# Nanobody changes against a DUF1330 domain-containing protein from Actinomycetota

Target sequence: MATLVVLSTPRVGEEEALQTYVQQVMPLLVGAGGTVVKRVGITDVVAGSPGPGFVFVMDFEKVTTIQDVFRSPAYAALIPVRDRGFERMEILITEDLPSTGG

Starting nanobody (numbered sequentially, not by an antibody scheme): QVQLQESGGGLVQAGGSLRLSCAASGSISGIYGMGWYRQAPGKQRELVAHSRSGGGTLYADSVKGRFTISRDNAKNTVYLQMNSLKPEDTAVYYCNARKEISQMAAIDYWGQGTQVTVSS

A model of the two together, with the target as the first chain:
């Protein structure tokens, strides 16, 4: 089991580019078997640098599945509109830690 | 874009009341929450009260029972009724609106802030 975590800060005034990116990247992620787990907005930052504004979480079968999406030519074509629509984006590919009780 | 216009701040004696208003304008479709944060000098901005579409409200523990958030959906306006004010409530109060831009992105809009000063 692998999990995609995206922390993002939208660029104010660039809502059309933001919407275009999301409309085009979601079919790539869902088509690769991703399932949306959580969509949350950040309300408070308790410690650390200013937060990203929004957190998006998706589960996938394998890490390599996620890697293949983000390494694809289809994704590469979206990078310009991503960078126009978002001031900052951190895209994190993660895997489950071993179970301790199991 | 969303623009937020705040009003209602000022100087008040302890025990007094103020009512803050914040009107949202512009591209307001997709706003799913509006509310108030505050920041005192030398402190981090903190949540005061937030009202969500679907009826949920959230208050900081320090203001529960004294402050009431309400909305006028026809005017896209949120209000903060502040009663039993204390010197500790002195801060700049910021209106906040949260808007869903897409299913995987939301954005916060902030007002300019309005000063509330509570004298003893």
């Amino acid at each position: 089991m692998a999990t995609l975590v995206v922390l993002s800060t939208p660029r104010v005034g660039e809502e059309e580019a933001l919407q275009t990116y999301v409309q085009q990247v979601m079919p790539l992620l869902v088509g690769a078997g991703g399932t949306v787990v959580k969509r949350v907005g950040i309300t408070d930052v308790v410690a650390g640098s200013p937060g990203p504004g929004f957190v998006f979480v998706m589960d996938f079968e394998k890490v390599t599945t996620i890697q293949d999406v983000f390494r694809s030519p289809a994704y590469a074509a979206l990078i310009p509109v991503r960078d126009r629509g978002f001031e900052r984006m951190e895209i994190l590919i993660t895997e489950d830690l071993p179970s301790t009780g199991g | 874009q969303v623009q937020l216009q705040e009003s209602g701040g000022g100087l008040v004696q302890a025990g007094g009341s103020l009512r803050l208003s914040c009107a949202a304008s512009g591209s307001i479709s997709g706003i799913y929450g509006m509310g108030w944060y505050r920041q005192a000098p030398g402190k981090q901005r903190e949540l005061v009260a937030h009202s969500r579409s679907g009826g949920g409200t959230l208050y900081a523990d320090s203001v529960k029972g004294r402050f009431t958030i309400s909305r006028d959906n026809a005017k896209n306006t949120v209000y903060l009724q502040m009663n039993s004010l204390k010197p500790e409530d002195t801060a700049v109060y910021y209106c906040n609106a949260r808007k869903e831009i897409s299913q995987m992105a939301a954005i916060d809009y902030w007002g300019q802030g309005t000063q509330v000063t509570v004298s003893s």

All structures and binding effects here are computed predictions, and none has been measured.

## Glu100Tyr, Ser102Leu and Met104Pro

These CDR3 residues have no known contacts, because the starting nanobody cannot be placed reliably on the target. The short version: likely worse binding. The mutant cannot be placed either, leaving no structural explanation, and the start remains the current lead.

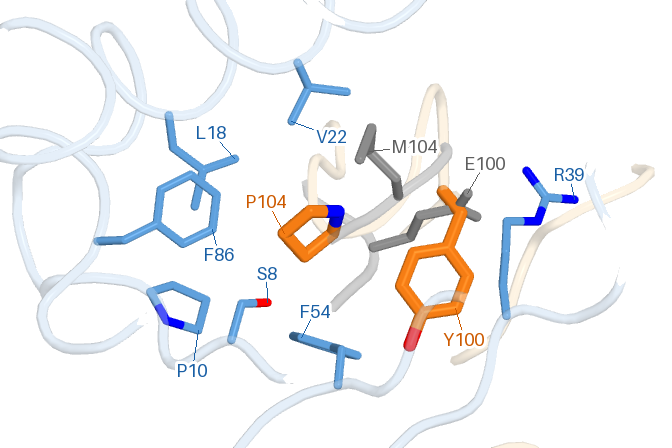
Met104Pro and Glu100Tyr near target Leu18, Val22, Arg39 and Phe54, with old side chains gray, new ones orange and target residues blue. Dashes in these pictures mark polar contacts in a single prediction; the text goes by what most predictions agree on, which may be fewer bonds.

## His50Arg and Gly54Asp

Both positions are in CDR2, again with unknown contacts. Following these changes, the target is predicted to be bound better, and both carry forward. A credible pose appears, with Arg50 against target Thr43 and Asp54 making no lasting contact. Arginine's longer reach may help, though neither change is tested alone.

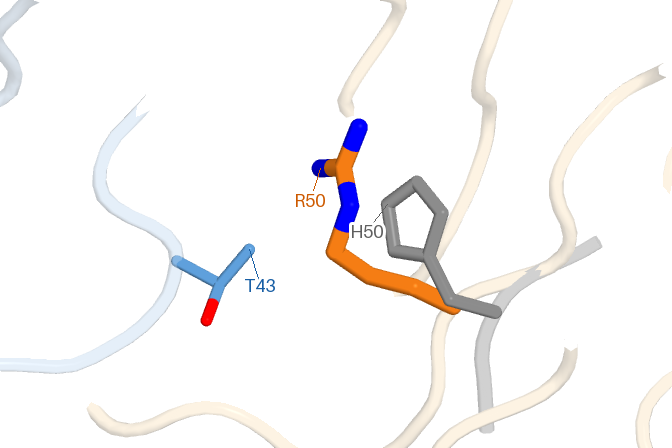
His50Arg beside target Thr43.

## Arg52Phe and Ser102Ala

Arg52 in CDR2 has no stable partner, while Ser102 in CDR3 rests on target Val22. Checked in silico, the pair looks like a major upgrade and joins the current lead.

Phe52 also lacks a stable partner, and Ala102 now meets target Gln19. Elsewhere in CDR3, Arg98 gains target Phe54, and Met104 gains target Val36 and Arg39. Ile101 releases target Gln19, while Gln103 loses target Met26 and a backbone hydrogen bond to target Arg39. The loop seems to reseat itself, perhaps because small, helix-friendly alanine suits it, but the credit cannot be divided.

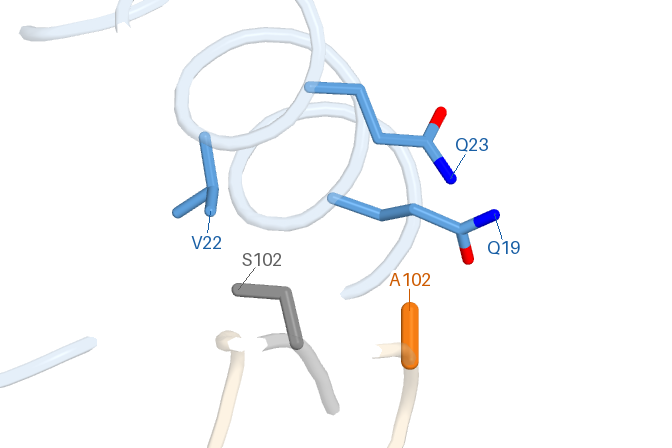
Ser102Ala near target Gln19, Val22 and Gln23.

## Ile28Thr and Thr57Ile

Neither Ile28 in CDR1 nor Thr57 in CDR2 touches the target consistently. The binder with these changes is a weaker predicted hit than the current lead and is dropped. The replacements make no lasting contact either, so the interface offers no explanation.

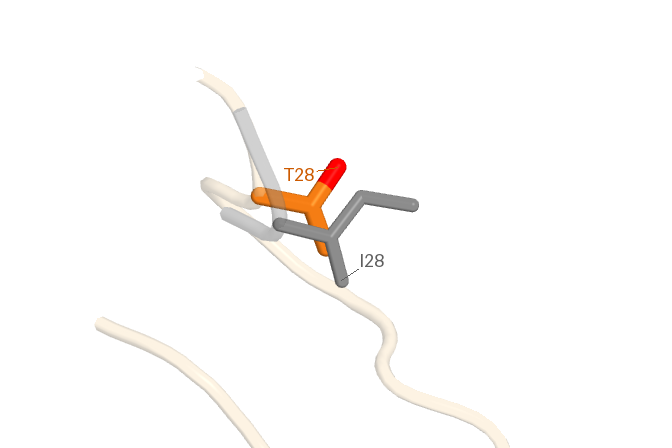
Ile28Thr, with no target residue close enough to draw.

## Ala105Gly, Ile107Leu and Asp108Asn

In CDR3, Ala105 touches target Val22, Ile107 nestles among target Pro10, Val12, Glu15 and Leu18, and Asp108 lies against target Phe54. In simulations, this mutant binds far less favorably than the current lead. It has no reliable pose. The changes look conservative, but together they loosen the backbone, reshape a hydrophobic contact and remove a charge, any of which could matter.

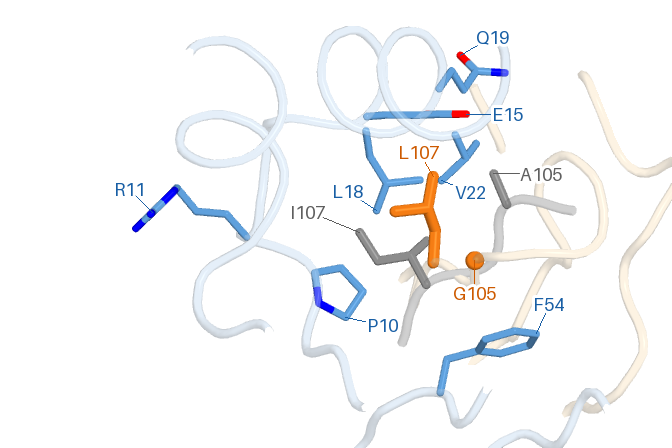
Ile107Leu and Ala105Gly near target Pro10, Glu15, Leu18 and Val22.

## Arg98Leu, Asp108Pro and Tyr109Asp

All three are in CDR3. Arg98 hydrogen-bonds to the backbone of target Gly41 and Ile42 and, like Asp108, touches target Phe54. Tyr109 rests on target Val12 and Glu15, hydrogen-bonding to the latter. The short version: likely much worse binding. The pose becomes uncertain. Leucine cannot supply arginine's hydrogen bonds, proline restricts the backbone, and aspartate may repel target Glu15.

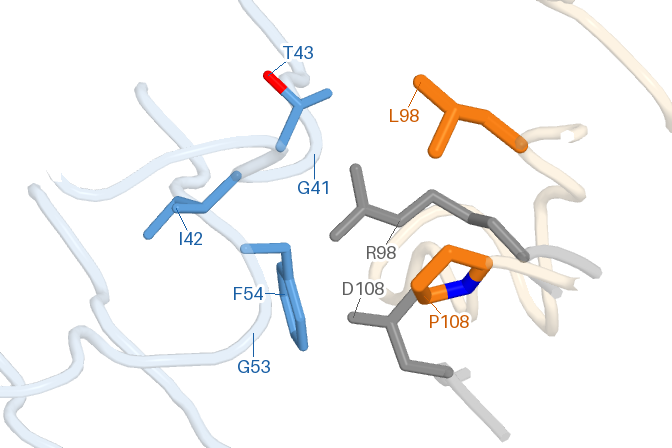
Arg98Leu and Asp108Pro near target Gly41, Ile42 and Phe54.

## Arg98His and Ile101Phe

Arg98 holds the target backbone at Gly41 and Ile42, while Ile101, also in CDR3, leans on target Glu15 and Leu18. Following these changes, the target is expected to be bound far worse than by the current lead. No dependable pose emerges. Histidine may be too short to reach that backbone, and phenylalanine may crowd the target helix.

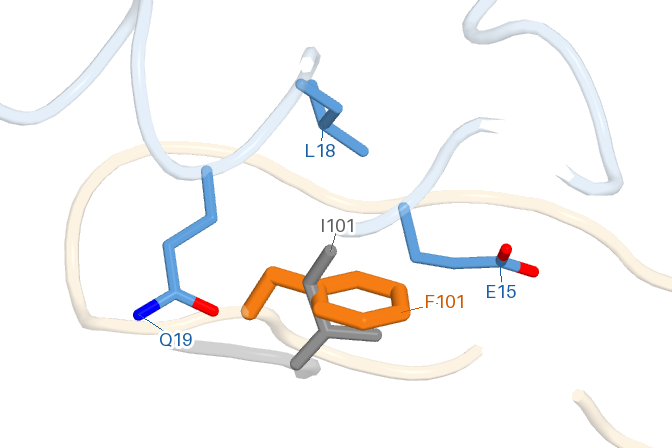
Ile101Phe, overlaid on the earlier pose, near target Glu15, Leu18 and Gln19.

## Ile28Thr, Tyr32Leu and Gly56Ser

Tyr32 in CDR1 grazes target Phe54, while Ile28 and CDR2's Gly56 have no regular partners. Checked in silico, the trio looks like an upgrade and is kept in the current lead. None of the new residues holds a contact, so any benefit is presumably indirect. Ile28Thr has now accompanied both a loss and a gain, leaving its own effect unclear.

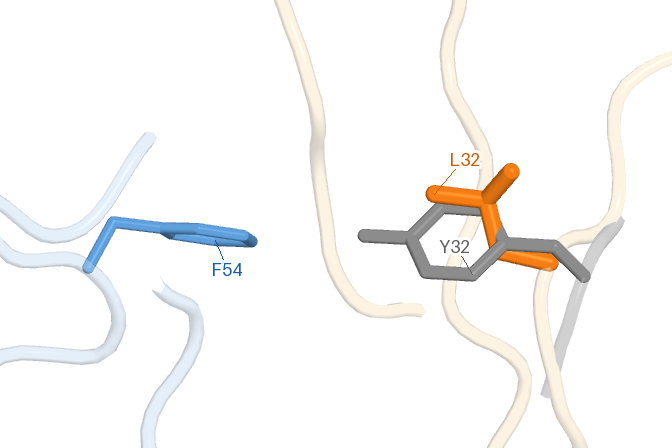
Tyr32Leu near target Phe54.

## Ala106Met and Asp108Glu

Both CDR3 residues sit against target Phe54. The binder with these changes is a much weaker predicted hit than the current lead.

The pose shifts, with Met106 meeting target Gly41 and Glu108 making no lasting contact. Lys99 gains a salt bridge to target Glu15, but Tyr37, Leu47 and Arg50 lose their hold on target Thr43 and Asp44. Longer side chains probably do not fit over the target's Phe54 ring.

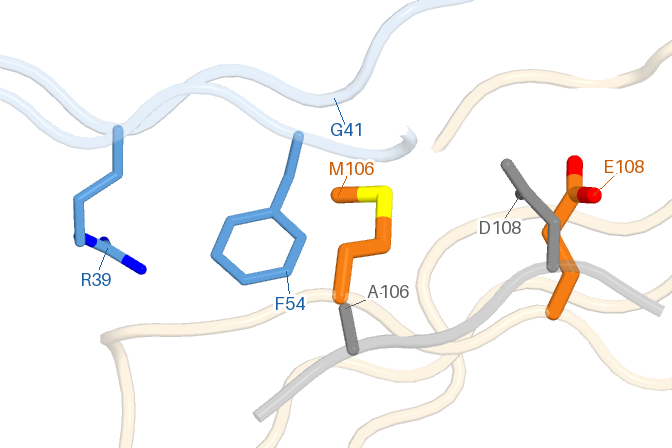
Ala106Met and Asp108Glu near target Arg39, Gly41 and Phe54.

## Arg50Leu, Ala102Val and Tyr109Arg

Arg50 touches target Thr43, Ala102 touches target Gln19, and Tyr109 engages target Val12 and Glu15. In simulations, this mutant binds far less favorably than the current lead.

Leu50 keeps its contact and Val102 adds target Gln23, but Arg109 only skims target Val12, Gly13 and Glu15. Arg98 also loses its hydrogen bond to target Gly41, and Ile107 loses target Val12. An opposite charge near the glutamate seems a poor substitute for tyrosine's ring, though the other changes may contribute.

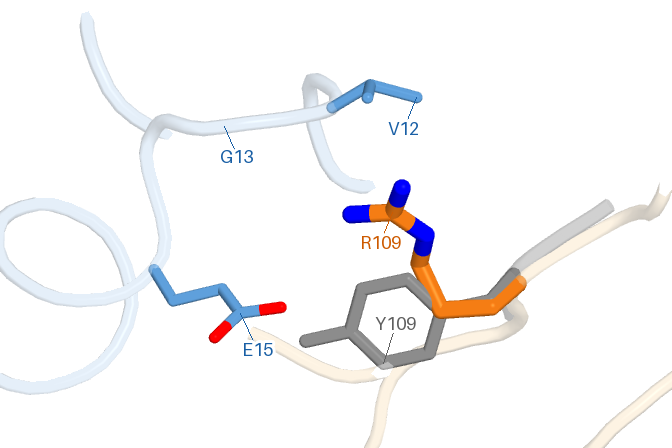
Tyr109Arg near target Val12, Gly13 and Glu15.

## Phe52Asp and Tyr109Leu

In the current lead, Phe52 reaches target Thr43, and Tyr109 covers target Val12 and Glu15. The short version: likely worse binding. Neither replacement keeps its contacts, and Ile107 slips off target Val12 and Leu18. Leucine lacks tyrosine's ring and hydroxyl, which may help seat Ile107, while aspartate offers little packing surface.

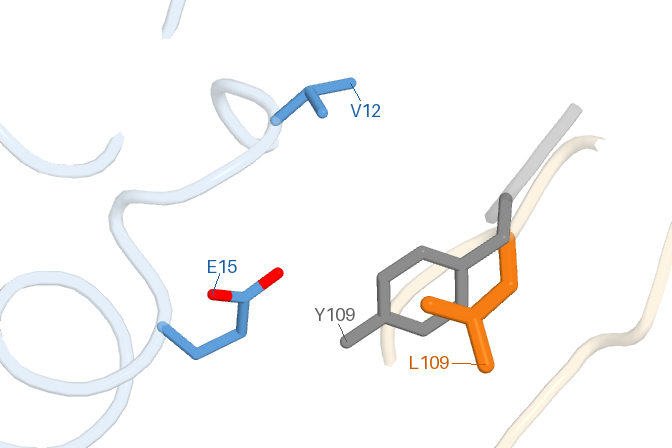
Tyr109Leu near target Val12 and Glu15.

## Ala102Val and Asp108Gly

Ala102 rests on target Gln19, and Asp108 on target Phe54. Following these changes, the target is predicted to be bound far worse than by the current lead. The mutant cannot be placed reliably. Val102 was compatible with a pose earlier, so suspicion leans toward Gly108, which removes a side chain and may loosen the loop.

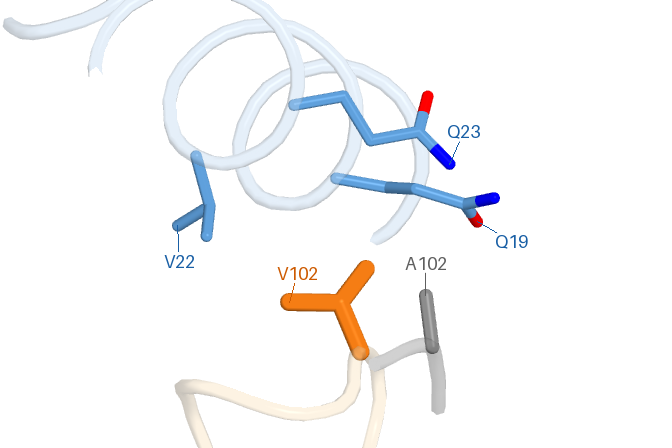
Ala102Val near target Gln19, Val22 and Gln23.

## Ile101Asn and Tyr109Lys

Both residues flank target Glu15, with Ile101 also touching target Leu18 and Tyr109 touching target Val12. Checked in silico, the pair looks like a severe downgrade. There is no trustworthy pose. Two polar replacements probably strip away hydrophobic cover that this patch needs, despite its acidic residue.

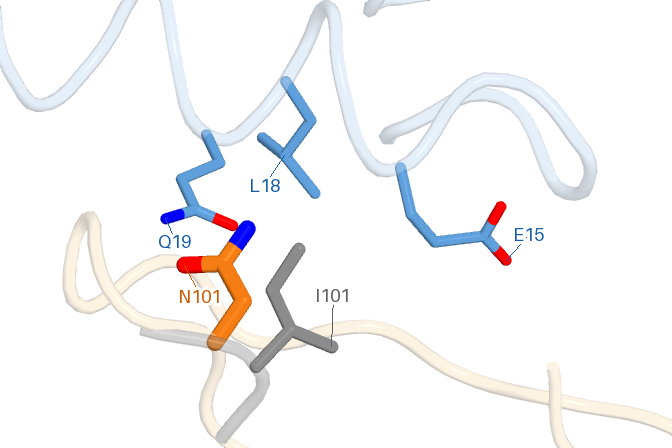
Ile101Asn, overlaid on the earlier pose, near target Glu15, Leu18 and Gln19.

## Arg50Gln, Leu58Asp and Ile107Met

In CDR2, Arg50 presses on target Thr43 and Leu58 brushes it. Ile107 sits among target Pro10, Val12, Glu15 and Leu18. The binder with these changes is a far weaker predicted hit than the current lead.

Gln50 only grazes target Thr43, Asp58 holds no contact, and Met107 trades target Leu18 for Arg11. Framework Tyr37 and Leu47 release target Thr43 and Asp44. Both ends of the interface seem disturbed, so no single change takes the blame.

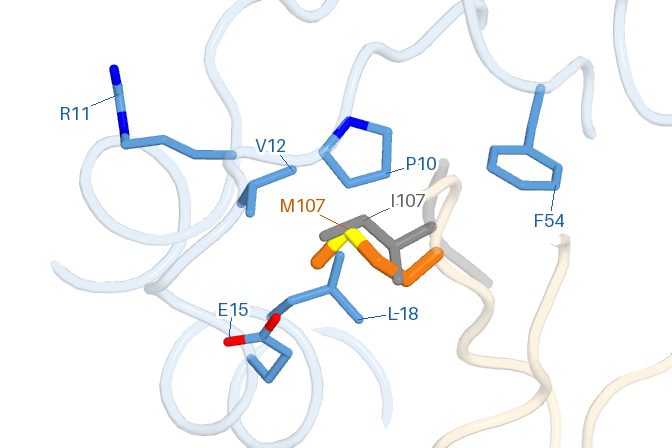
Ile107Met among target Pro10, Arg11, Val12, Glu15 and Leu18.

## Glu100Lys and Met104Tyr

Glu100 forms a salt bridge with target Arg39, and Met104 lies against target Val36 and Arg39. In simulations, this mutant binds much less favorably than the current lead.

Tyr104 keeps those partners, adding target Met26 and a backbone hydrogen bond to target Arg39. However, Lys100 makes no lasting contact and Arg50 leaves target Thr43. Charge reversal beside an arginine is the likelier cause, though tyrosine's bulk may also count.

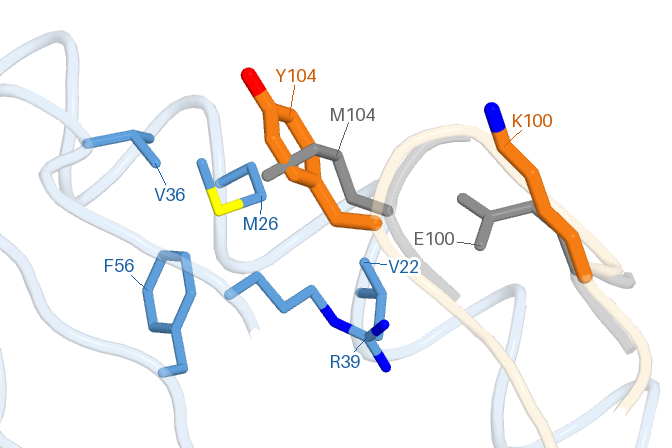
Met104Tyr and Glu100Lys near target Met26, Val36 and Arg39.

## Ile107Phe and Tyr109Asp

Ile107 and Tyr109 share target Val12 and Glu15, and Ile107 also reaches target Pro10 and Leu18. The short version: likely much worse binding.

Phe107 keeps those contacts and adds target Arg11, but Asp109 disengages and Ile101 loses target Leu18. New polar contacts, including a salt bridge from Lys99 to target Glu15, do not compensate. Losing the tyrosine probably hurts again, and the larger residue at 107 may displace Ile101.

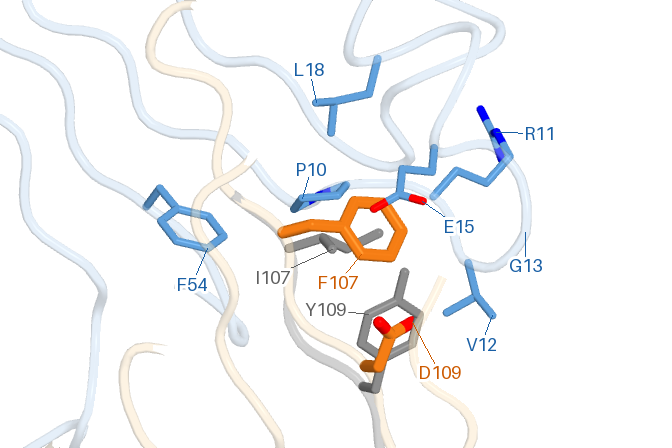
Ile107Phe and Tyr109Asp near target Pro10, Val12, Glu15 and Leu18.

## Phe52Tyr and Gln103Glu

Phe52 contacts target Thr43, while Gln103 in CDR3 just brushes target Val22. Following these changes, the target is expected to be bound far worse than by the current lead. No reliable pose remains. An added hydroxyl or charge could be costly to bury, but the modest original contacts do not explain so large a drop.

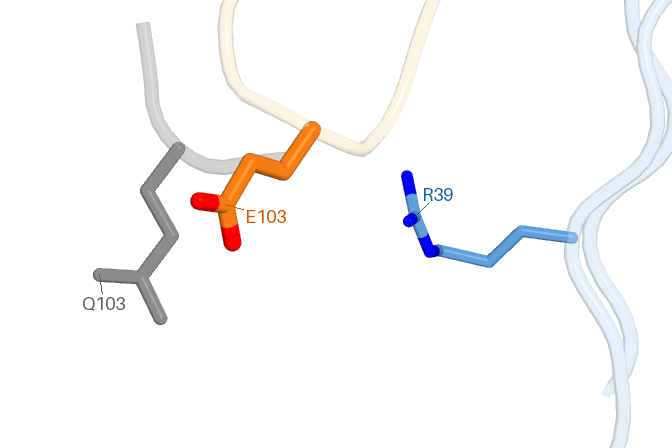
Gln103Glu near target Arg39.

## The final design

The best design carries Ile28Thr, Tyr32Leu, His50Arg, Arg52Phe, Gly54Asp, Gly56Ser and Ser102Ala. It is predicted to bind far better than the start, with a confidently modelled interface.

Final sequence: QVQLQESGGGLVQAGGSLRLSCAASGSTSGILGMGWYRQAPGKQRELVARSFSDGSTLYADSVKGRFTISRDNAKNTVYLQMNSLKPEDTAVYYCNARKEIAQMAAIDYWGQGTQVTVSS

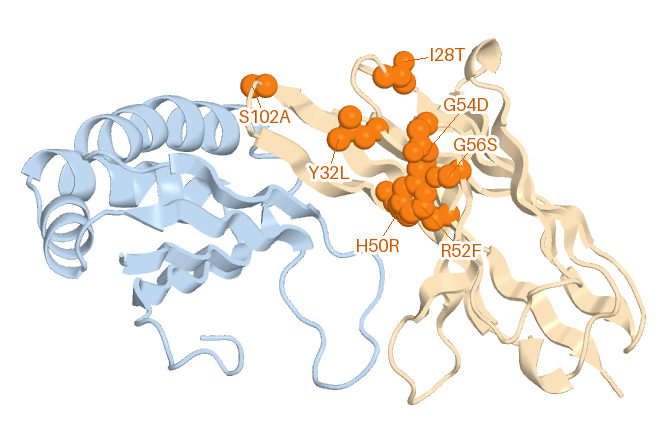
The final complex, with the target pale blue, the binder pale orange and changed side chains as orange spheres.

## What this target wants

Every mutant combines changes, so preferences at single positions are inferences. The predictions favor a CDR3 that lays aliphatic Ile101 and Ile107, plus Tyr109 with its ring and hydroxyl, over the target's Pro10, Val12, Glu15 and Leu18. They favor small alanines at 102, 105 and 106 against target Gln19, Val22 and Phe54, respectively, with short Asp108 also on Phe54 and flexible Met104 on target Val36 and Arg39.

The favored polar anchors are Arg98, bonding to the target's Gly41 and Ile42 backbone, and acidic Glu100, pairing with target Arg39. Long Arg50 and aromatic Phe52 join framework Tyr37 and Leu47 around target Thr43 and Asp44, while framework Gln44 bonds to the backbone of target Gly48.

The predictions argue against replacing Arg98 or Tyr109, reversing the charge at 100, lengthening side chains over target Phe54, or putting glycine or proline into this CDR3. Extra contacts are a poor trade when existing anchors are lost.